Side-chain substitutions in a nanobody designed against a PhoU domain protein

The starting design is a 123-residue nanobody (VHH) that sits against a helical surface of a bacterial PhoU domain-containing protein. The structures and binding outcomes described here all come from computational prediction, and none has been measured.

Target: MLKVSASQRAAMSIAVDARRARELADAIHPELRAQGPDVMKAYAEDVAHGTILDTITQCYARGIRDKDQILNLCYIRFIINADVFKHESFAYILNNGLMHPYAKARHLILSFFAINAMRAGA

Starting design: QVQLQESGGGLVQAGGSLRLSCTASGRTFSIKSMGWFRQAPGKDREFVAAIPLFFNITDNAGSVKGRFTISRDNAKNTVYLQMNSLKPEDTAVYYCAASRNYLSNRPEDYDYWGQGTQVTVSS

Backbone model:
Amino acid sequence: MLKVSASQRAAMSIAVDARRARELADAIHPELRAQGPDVMKAYAEDVAHGTILDTITQCYARGIRDKDQILNLCYIRFIINADVFKHESFAYILNNGLMHPYAKARHLILSFFAINAMRAGA
Amino acid sequence: QVQLQESGGGLVQAGGSLRLSCTASGRTFSIKSMGWFRQAPGKDREFVAAIPLFFNITDNAGSVKGRFTISRDNAKNTVYLQMNSLKPEDTAVYYCAASRNYLSNRPEDYDYWGQGTQVTVSS
């Protein structure tokens, strides 16, 4: 093959990201279990691993690459038992085209804390 | 049910550094975050910094951002406040606090409080 097309380059990038996502899931799954055993004990190993992998994949698709942010978003997903990236409460942050992905992730995480504090204070 | 023990306070010259420690003991399983507040004479208690025990993120008051760093060691049930570039305005009693909330900068969200440790920054 003498040339690599735009669609071939995209496919190669997706394959690299899929491998990196699997490697990261293997690395952060035990960290999540150590940090929050009470939350994580509700989830079987294979179910939790698949959820972590899906969350990483969604993060990579959005340019979110920071390990700590990804770990935090995984843990939030387990706490709320729902896909953070499809949650209407976060749509304002997700749709801000002027915000860098790192800043979006940080605001997402801080918004979870604000919502959770309001619920505790009822 | 939860006891908080601060250490590391003292007298330091302006521009200097101190590291505060706070160790939680007792029934700590319900604690989700810890933080530091301070109170100067004649002033209200002021938020300094907080850290959730289960997330890799921190919250700092604007007045100390870039100078103070909060961190944790969950194996020791301990949080730390590294205070750099200290100013006379930082002089206060520093209180460690623990919360059942994941993260908060409001003192009313904190369930347990230490006795406080004096920090005095001389000019």

Residues are numbered sequentially along each chain, without an antibody numbering scheme. The binder's CDR2 loop supplies most of the contacts. Its Phe54, Phe55 and Ile57 cover a largely hydrophobic target surface that includes Tyr75, Ile76, Ile79, Ile109, Leu110 and Phe113. Binder Asn56 hydrogen-bonds to target Asp68, and binder Thr58 makes a backbone hydrogen bond with target Arg106. From CDR3, Tyr102 and Leu103 also meet the target's Phe113.

Each variant is made from, and compared with, the parent sequence, meaning the best design up to that point. All substitutions are in the binder.

1. Y102P replaces a CDR3 tyrosine that lies against target Ile79, Phe112, Phe113 and Asn116. The variant is predicted to bind more weakly, and no reliable pose emerges. Proline lacks the broad aromatic face and restricts the backbone, and either could explain the loss. The parent sequence stays.

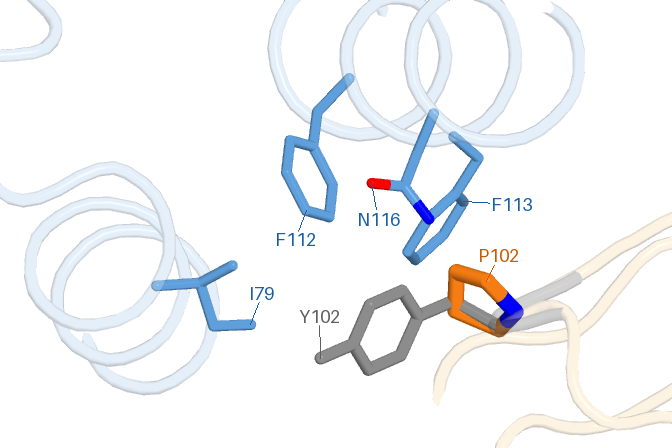
Y102P laid onto the starting pose near target Ile79, Phe112, Phe113 and Asn116, with the old side chain gray, the new one orange and target residues blue. Only one of the repeated predictions is pictured each time, with dashes for its possible hydrogen bonds; the text goes by what most predictions agree on, which may be fewer bonds.

2. N101Q/L103I alters two CDR3 residues: Asn101 grazes target Ala117 and Ala120, and Leu103 rests on target Phe113. Predicted affinity decreases, and the pair is dropped. The binder's placement becomes uncertain, so contacts cannot show whether the longer amide or the earlier branching of isoleucine is responsible.

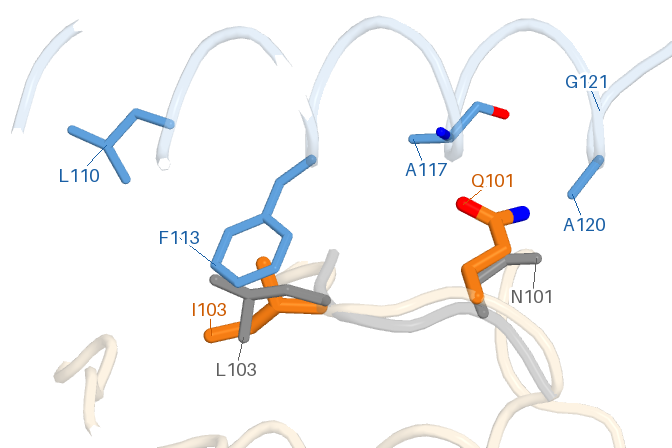
N101Q/L103I with target Leu110, Phe113, Ala117 and Ala120.

3. F54I/I57W acts on CDR2, where Phe54 touches target Gln35 and Tyr75, and Ile57 touches target Ile109, Leu110 and Phe113. This variant is predicted to bind much more tightly and becomes the parent sequence. Ile54 keeps Tyr75 and exchanges Gln35 for Gly36, while Trp57 keeps the isoleucine's partners and adds Arg106. Binder Phe55 now reaches target Phe112, and binder Tyr102 gains a backbone hydrogen bond with target Asn116. The large indole may cover the hydrophobic surface more fully, and the smaller Ile54 may let the loop settle, but their contributions cannot be separated.

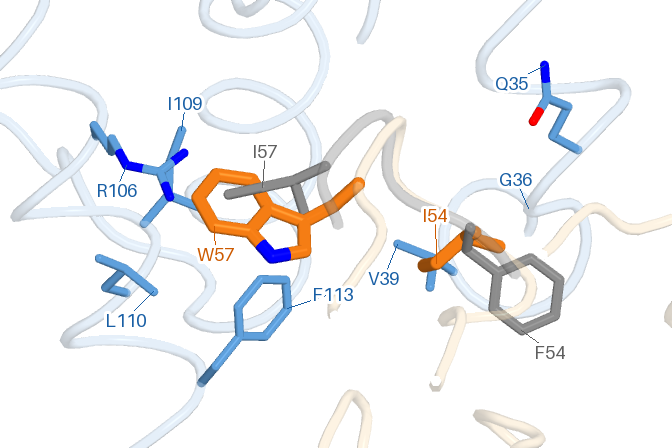
F54I/I57W among target Gln35, Gly36, Arg106, Ile109, Leu110 and Phe113.

4. Y102R/L103Y changes both CDR3 residues that meet target Phe113, including the tyrosine bonded to target Asn116. Predicted affinity decreases sharply, with no dependable pose, and the parent sequence is kept. Arginine would put a charge on a mostly nonpolar patch, and tyrosine may be too bulky for the leucine's place. Either or both could be at fault.

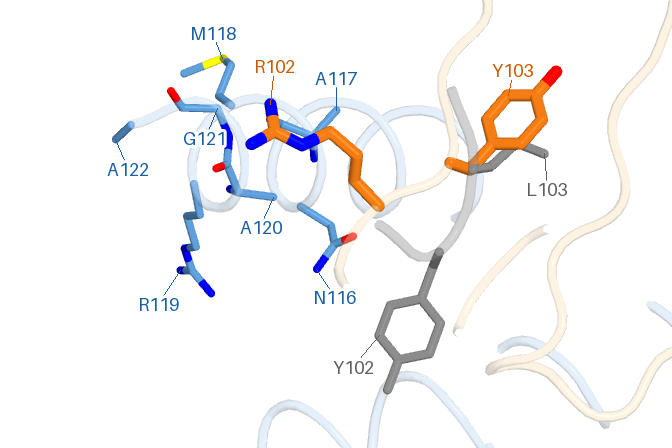
Y102R/L103Y laid onto the parent pose, with target residues Asn116 through Ala122.

5. F55T/L103D replaces Phe55, which nestles among target Asn72, Tyr75, Ile76, Ile79, Phe112 and Phe113, along with Leu103, another partner of Phe113. The variant is predicted to bind far more weakly and is set aside. It has no convincing placement, plausibly because two hydrophobic side chains give way at once to a small polar one and an acid.

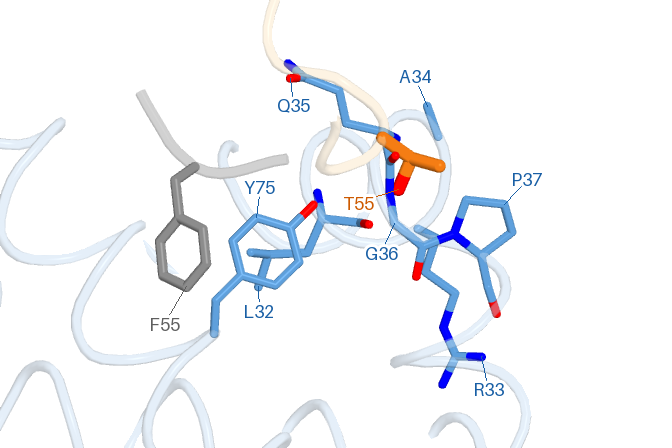
F55T laid onto the parent pose, with target residues Leu32 through Pro37 and Tyr75.

6. F55D changes only the phenylalanine in that cluster of target aromatics and isoleucines. There is a large decrease in predicted affinity, so Phe55 stays. No trustworthy pose is found. Aspartate would probably pay heavily to shed its water here while filling little of the ring's space.

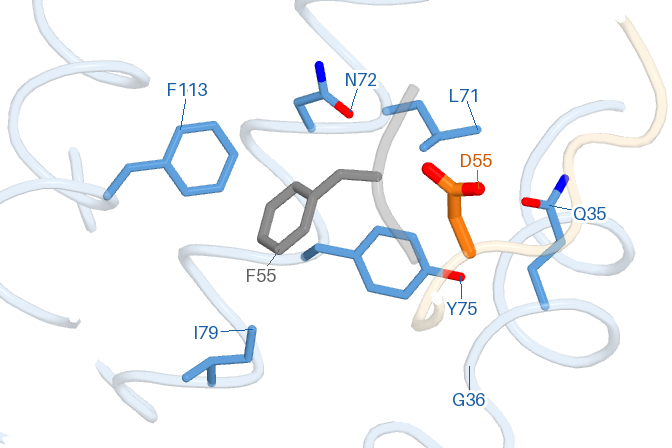
F55D laid onto the parent pose near target Asn72, Tyr75, Ile79 and Phe113.

7. F55Q/Y102W substitutes the two binder rings that share target Ile79, Phe112 and Phe113. The pair is predicted to bind much more weakly and is not carried forward. The arrangement of the complex is unresolved. Glutamine's amide may suit the nonpolar site poorly, but this variant cannot tell us how tryptophan would fare alone.

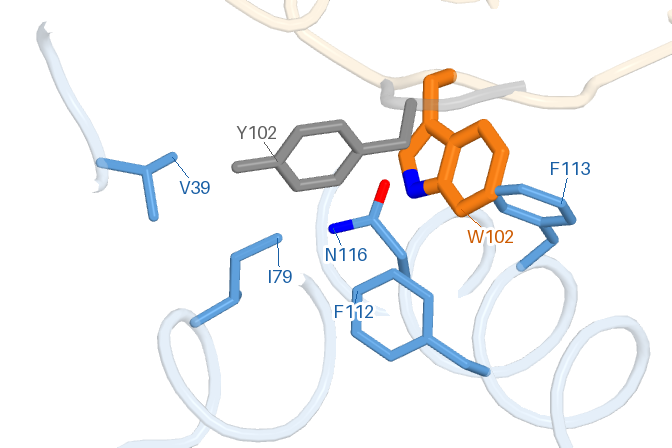
Y102W laid onto the parent pose beside target Val39, Ile79, Phe112, Phe113 and Asn116.

8. F55R puts a long, positive side chain in place of the ring between target Tyr75 and Phe113. Predicted affinity decreases steeply, and the parent sequence stands. Again the binder cannot be placed reliably. Together with F55D, this suggests that the site disfavors charge of either sign.

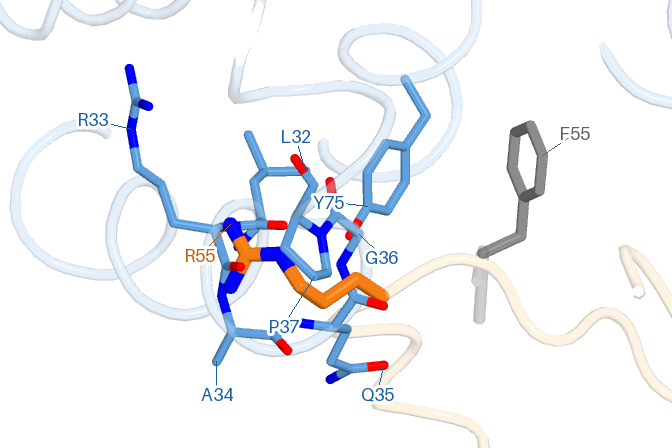
F55R laid onto the parent pose, with target residues Leu32 through Pro37 and Tyr75.

9. N56R replaces the CDR2 asparagine that touches and hydrogen-bonds to target Asp68 and makes a backbone hydrogen bond with target Asn72. The variant is predicted to bind more tightly and takes over as the parent sequence. Arg56 forms salt bridges with target Glu31 and Asp68, lies against Asp68 and Leu71, and keeps the Asn72 bond. In the binder's framework, Asn74 gains a hydrogen bond to target Gln35. Arginine probably helps because it finds two acidic partners here, whereas one position earlier it faces mostly hydrocarbon.

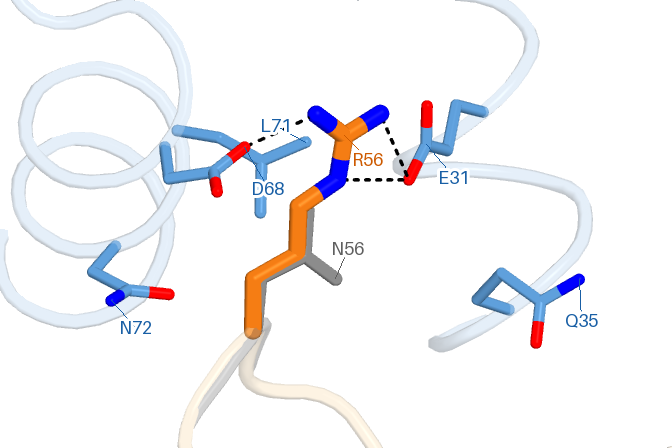
N56R with target Glu31, Gln35, Asp68, Leu71 and Asn72.

10. N101A shortens a CDR3 side chain that, in the current parent sequence, presses against target Ala117 and Ala120. Predicted affinity increases, and the substitution is carried forward. Ala101 touches only Ala117, and binder Ile54 loses its contact with target Gly36, so added contact does not explain the gain. A methyl group may simply suit these nonpolar neighbors better than an amide does.

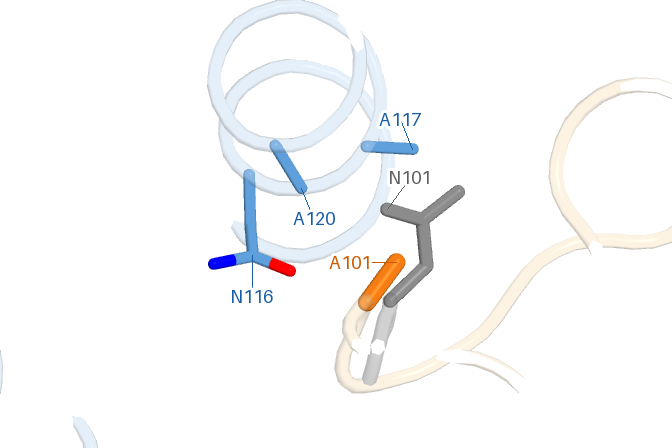
N101A next to target Asn116, Ala117 and Ala120.

11. Y102H puts a smaller ring where tyrosine meets target Ile79, Phe112, Phe113 and Asn116. Predicted affinity is essentially unchanged, and Tyr102 is retained. His102 keeps all these partners and the backbone hydrogen bond with Asn116, while binder Ile54 regains target Gly36. Set beside the proline result, this suggests that a flat ring on an ordinary backbone is enough, and that the tyrosine hydroxyl is dispensable.

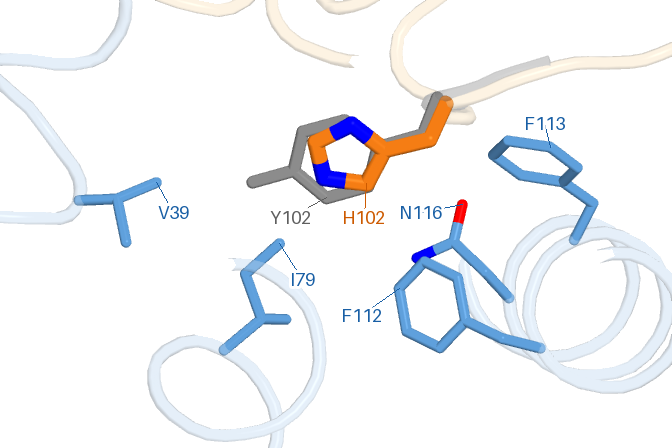
Y102H among target Val39, Ile79, Phe112, Phe113 and Asn116.

12. F55M exchanges the ring contacting target Asn72, Tyr75, Ile76, Ile79, Phe112 and Phe113 for a flexible thioether. The variant is predicted to bind about as tightly as the parent sequence, which is kept. Met55 holds on to Asn72, Tyr75 and Phe113 but not the others. A sizable nonpolar side chain apparently suffices even without aromaticity, though it is unclear why the lost contacts cost so little.

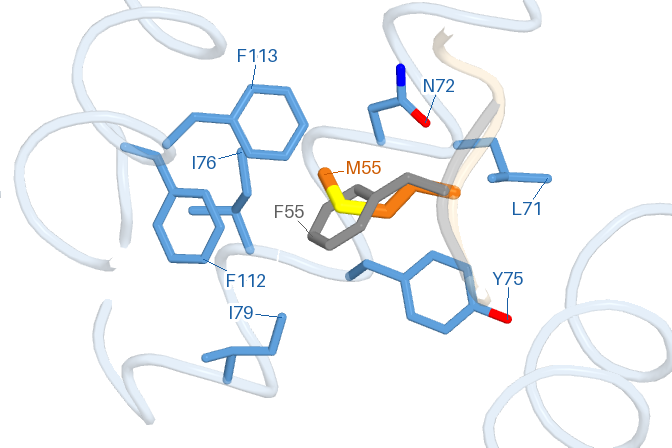
F55M surrounded by target Asn72, Tyr75, Ile76, Ile79, Phe112 and Phe113.

13. F29S removes a CDR1 ring that only brushes target Asp38. Predicted affinity holds about level, and the parent sequence remains. Ser29 brushes Asp38 in the same way, and binder Ile54 picks up target Gly36. The ring seems to contribute little at this edge of the interface.

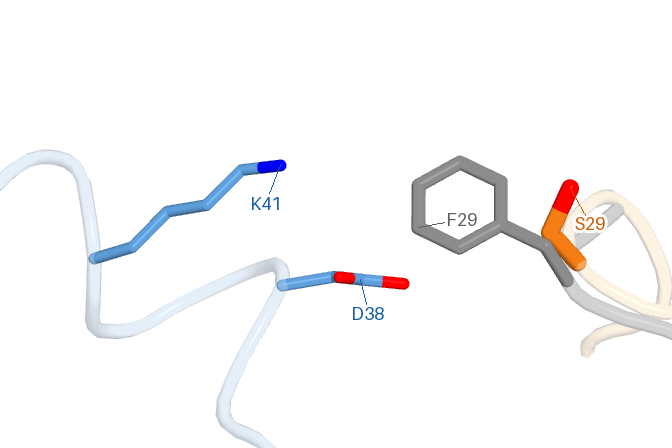
F29S near target Asp38 and Lys41.

14. F55H places an imidazole where phenylalanine lies among target Tyr75, Ile76, Ile79 and their neighbors. This variant is predicted to bind far more weakly and is discarded. It yields no credible pose. Histidine is tolerated at binder position 102, but here its polar nitrogens may be buried without suitable partners.

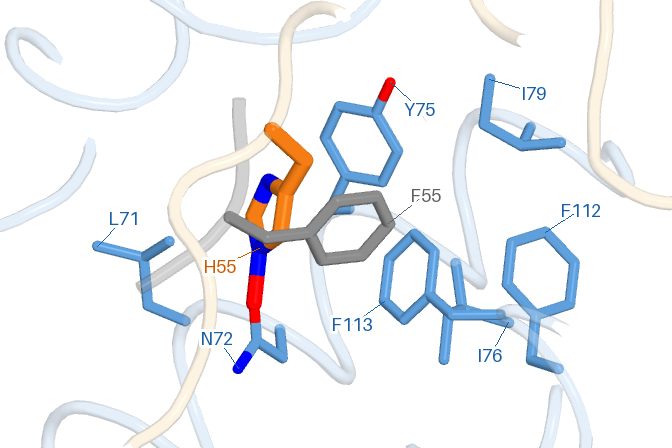
F55H with target Asn72, Tyr75, Ile76, Ile79, Phe112 and Phe113.

15. F29Y adds a hydroxyl to the CDR1 ring that skims target Asp38. Predicted affinity hardly moves, so Phe29 stays. Tyr29 makes no lasting contact with the target. Since serine and tyrosine give similar results, the position is probably peripheral.

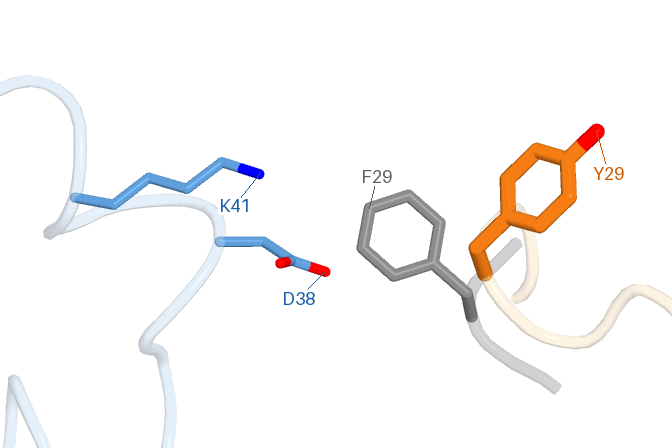
F29Y near target Asp38 and Lys41.

16. F55Y adds a hydroxyl to the ring that reaches target Ile76, Ile79, Phe112 and Phe113. Predicted affinity decreases greatly, and the parent sequence is retained. No well-defined pose is obtained. The likely reason is that the site has neither room nor a partner for the extra polar group, which fits its tolerance of methionine and its rejection of histidine.

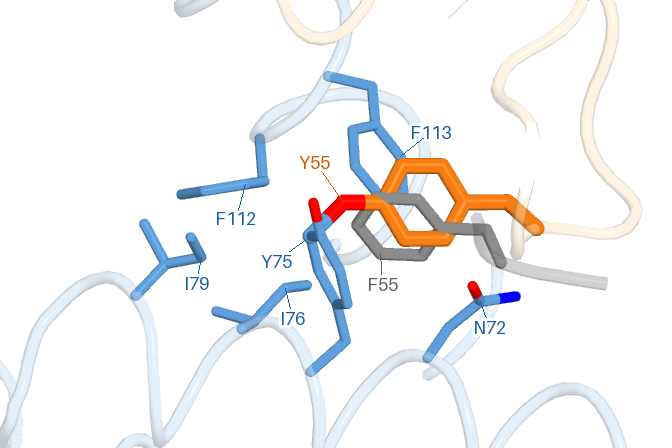
F55Y with target Asn72, Tyr75, Ile76, Ile79, Phe112 and Phe113.

17. I54D/A101L replaces Ile54, which rests on target Tyr75, and Ala101, which rests on target Ala117. The variant is predicted to bind much more weakly and is not adopted. Asp54 still touches Tyr75 and makes a backbone hydrogen bond with target Gln35, and Leu101 reaches both Ala117 and Ala120. However, binder Tyr102 loses its backbone hydrogen bond with target Asn116. The acid may be costly beside the aromatic ring, or leucine may displace CDR3, and the pair does not distinguish these possibilities.

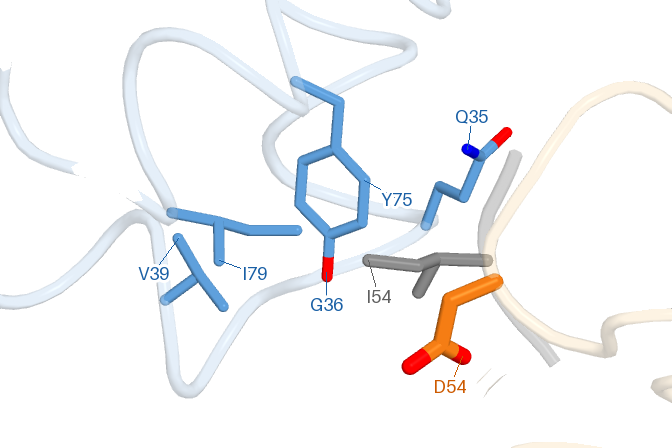
I54D with target Gln35, Gly36, Val39, Tyr75 and Ile79.

The best design overall is variant 10, carrying F54I/N56R/I57W/N101A. It has a confidently modelled interface and is predicted to bind much more tightly than the starting design.

Its sequence: QVQLQESGGGLVQAGGSLRLSCTASGRTFSIKSMGWFRQAPGKDREFVAAIPLIFRWTDNAGSVKGRFTISRDNAKNTVYLQMNSLKPEDTAVYYCAASRAYLSNRPEDYDYWGQGTQVTVSS

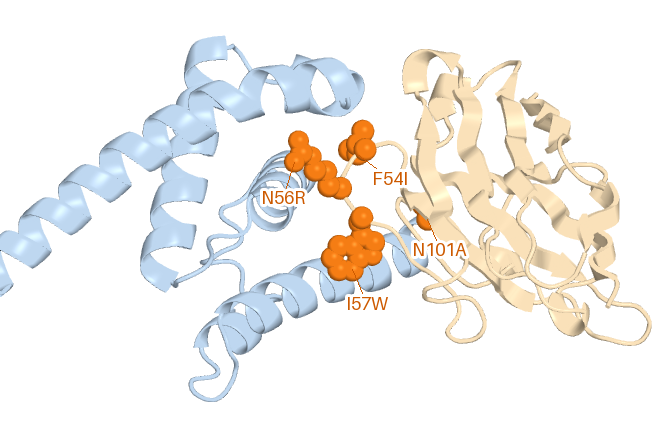
The whole final complex, with the target pale blue, the binder pale orange and the side chains that differ from the start as orange spheres.

For this target, the predictions favor a hydrophobic center with charge placed beside it. Binder position 55 needs a sizable nonpolar side chain, phenylalanine or methionine, against target Tyr75 and Phe113. Isoleucine at 54 and tryptophan at 57 are favored as a pair, covering target Tyr75 and the surface formed by Arg106, Ile109, Leu110 and Phe113. Arginine at 56 complements target Glu31 and Asp68.

In CDR3, the predictions favor a small alanine at 101 and tyrosine or histidine at 102, with the backbone hydrogen bond to target Asn116 intact. Leucine at 103 is the cautious choice, although it is only ever changed alongside another position. Position 29 appears to matter little. The predictions argue against proline at 102 and, most clearly, against charged or polar groups at 55, even a single added hydroxyl.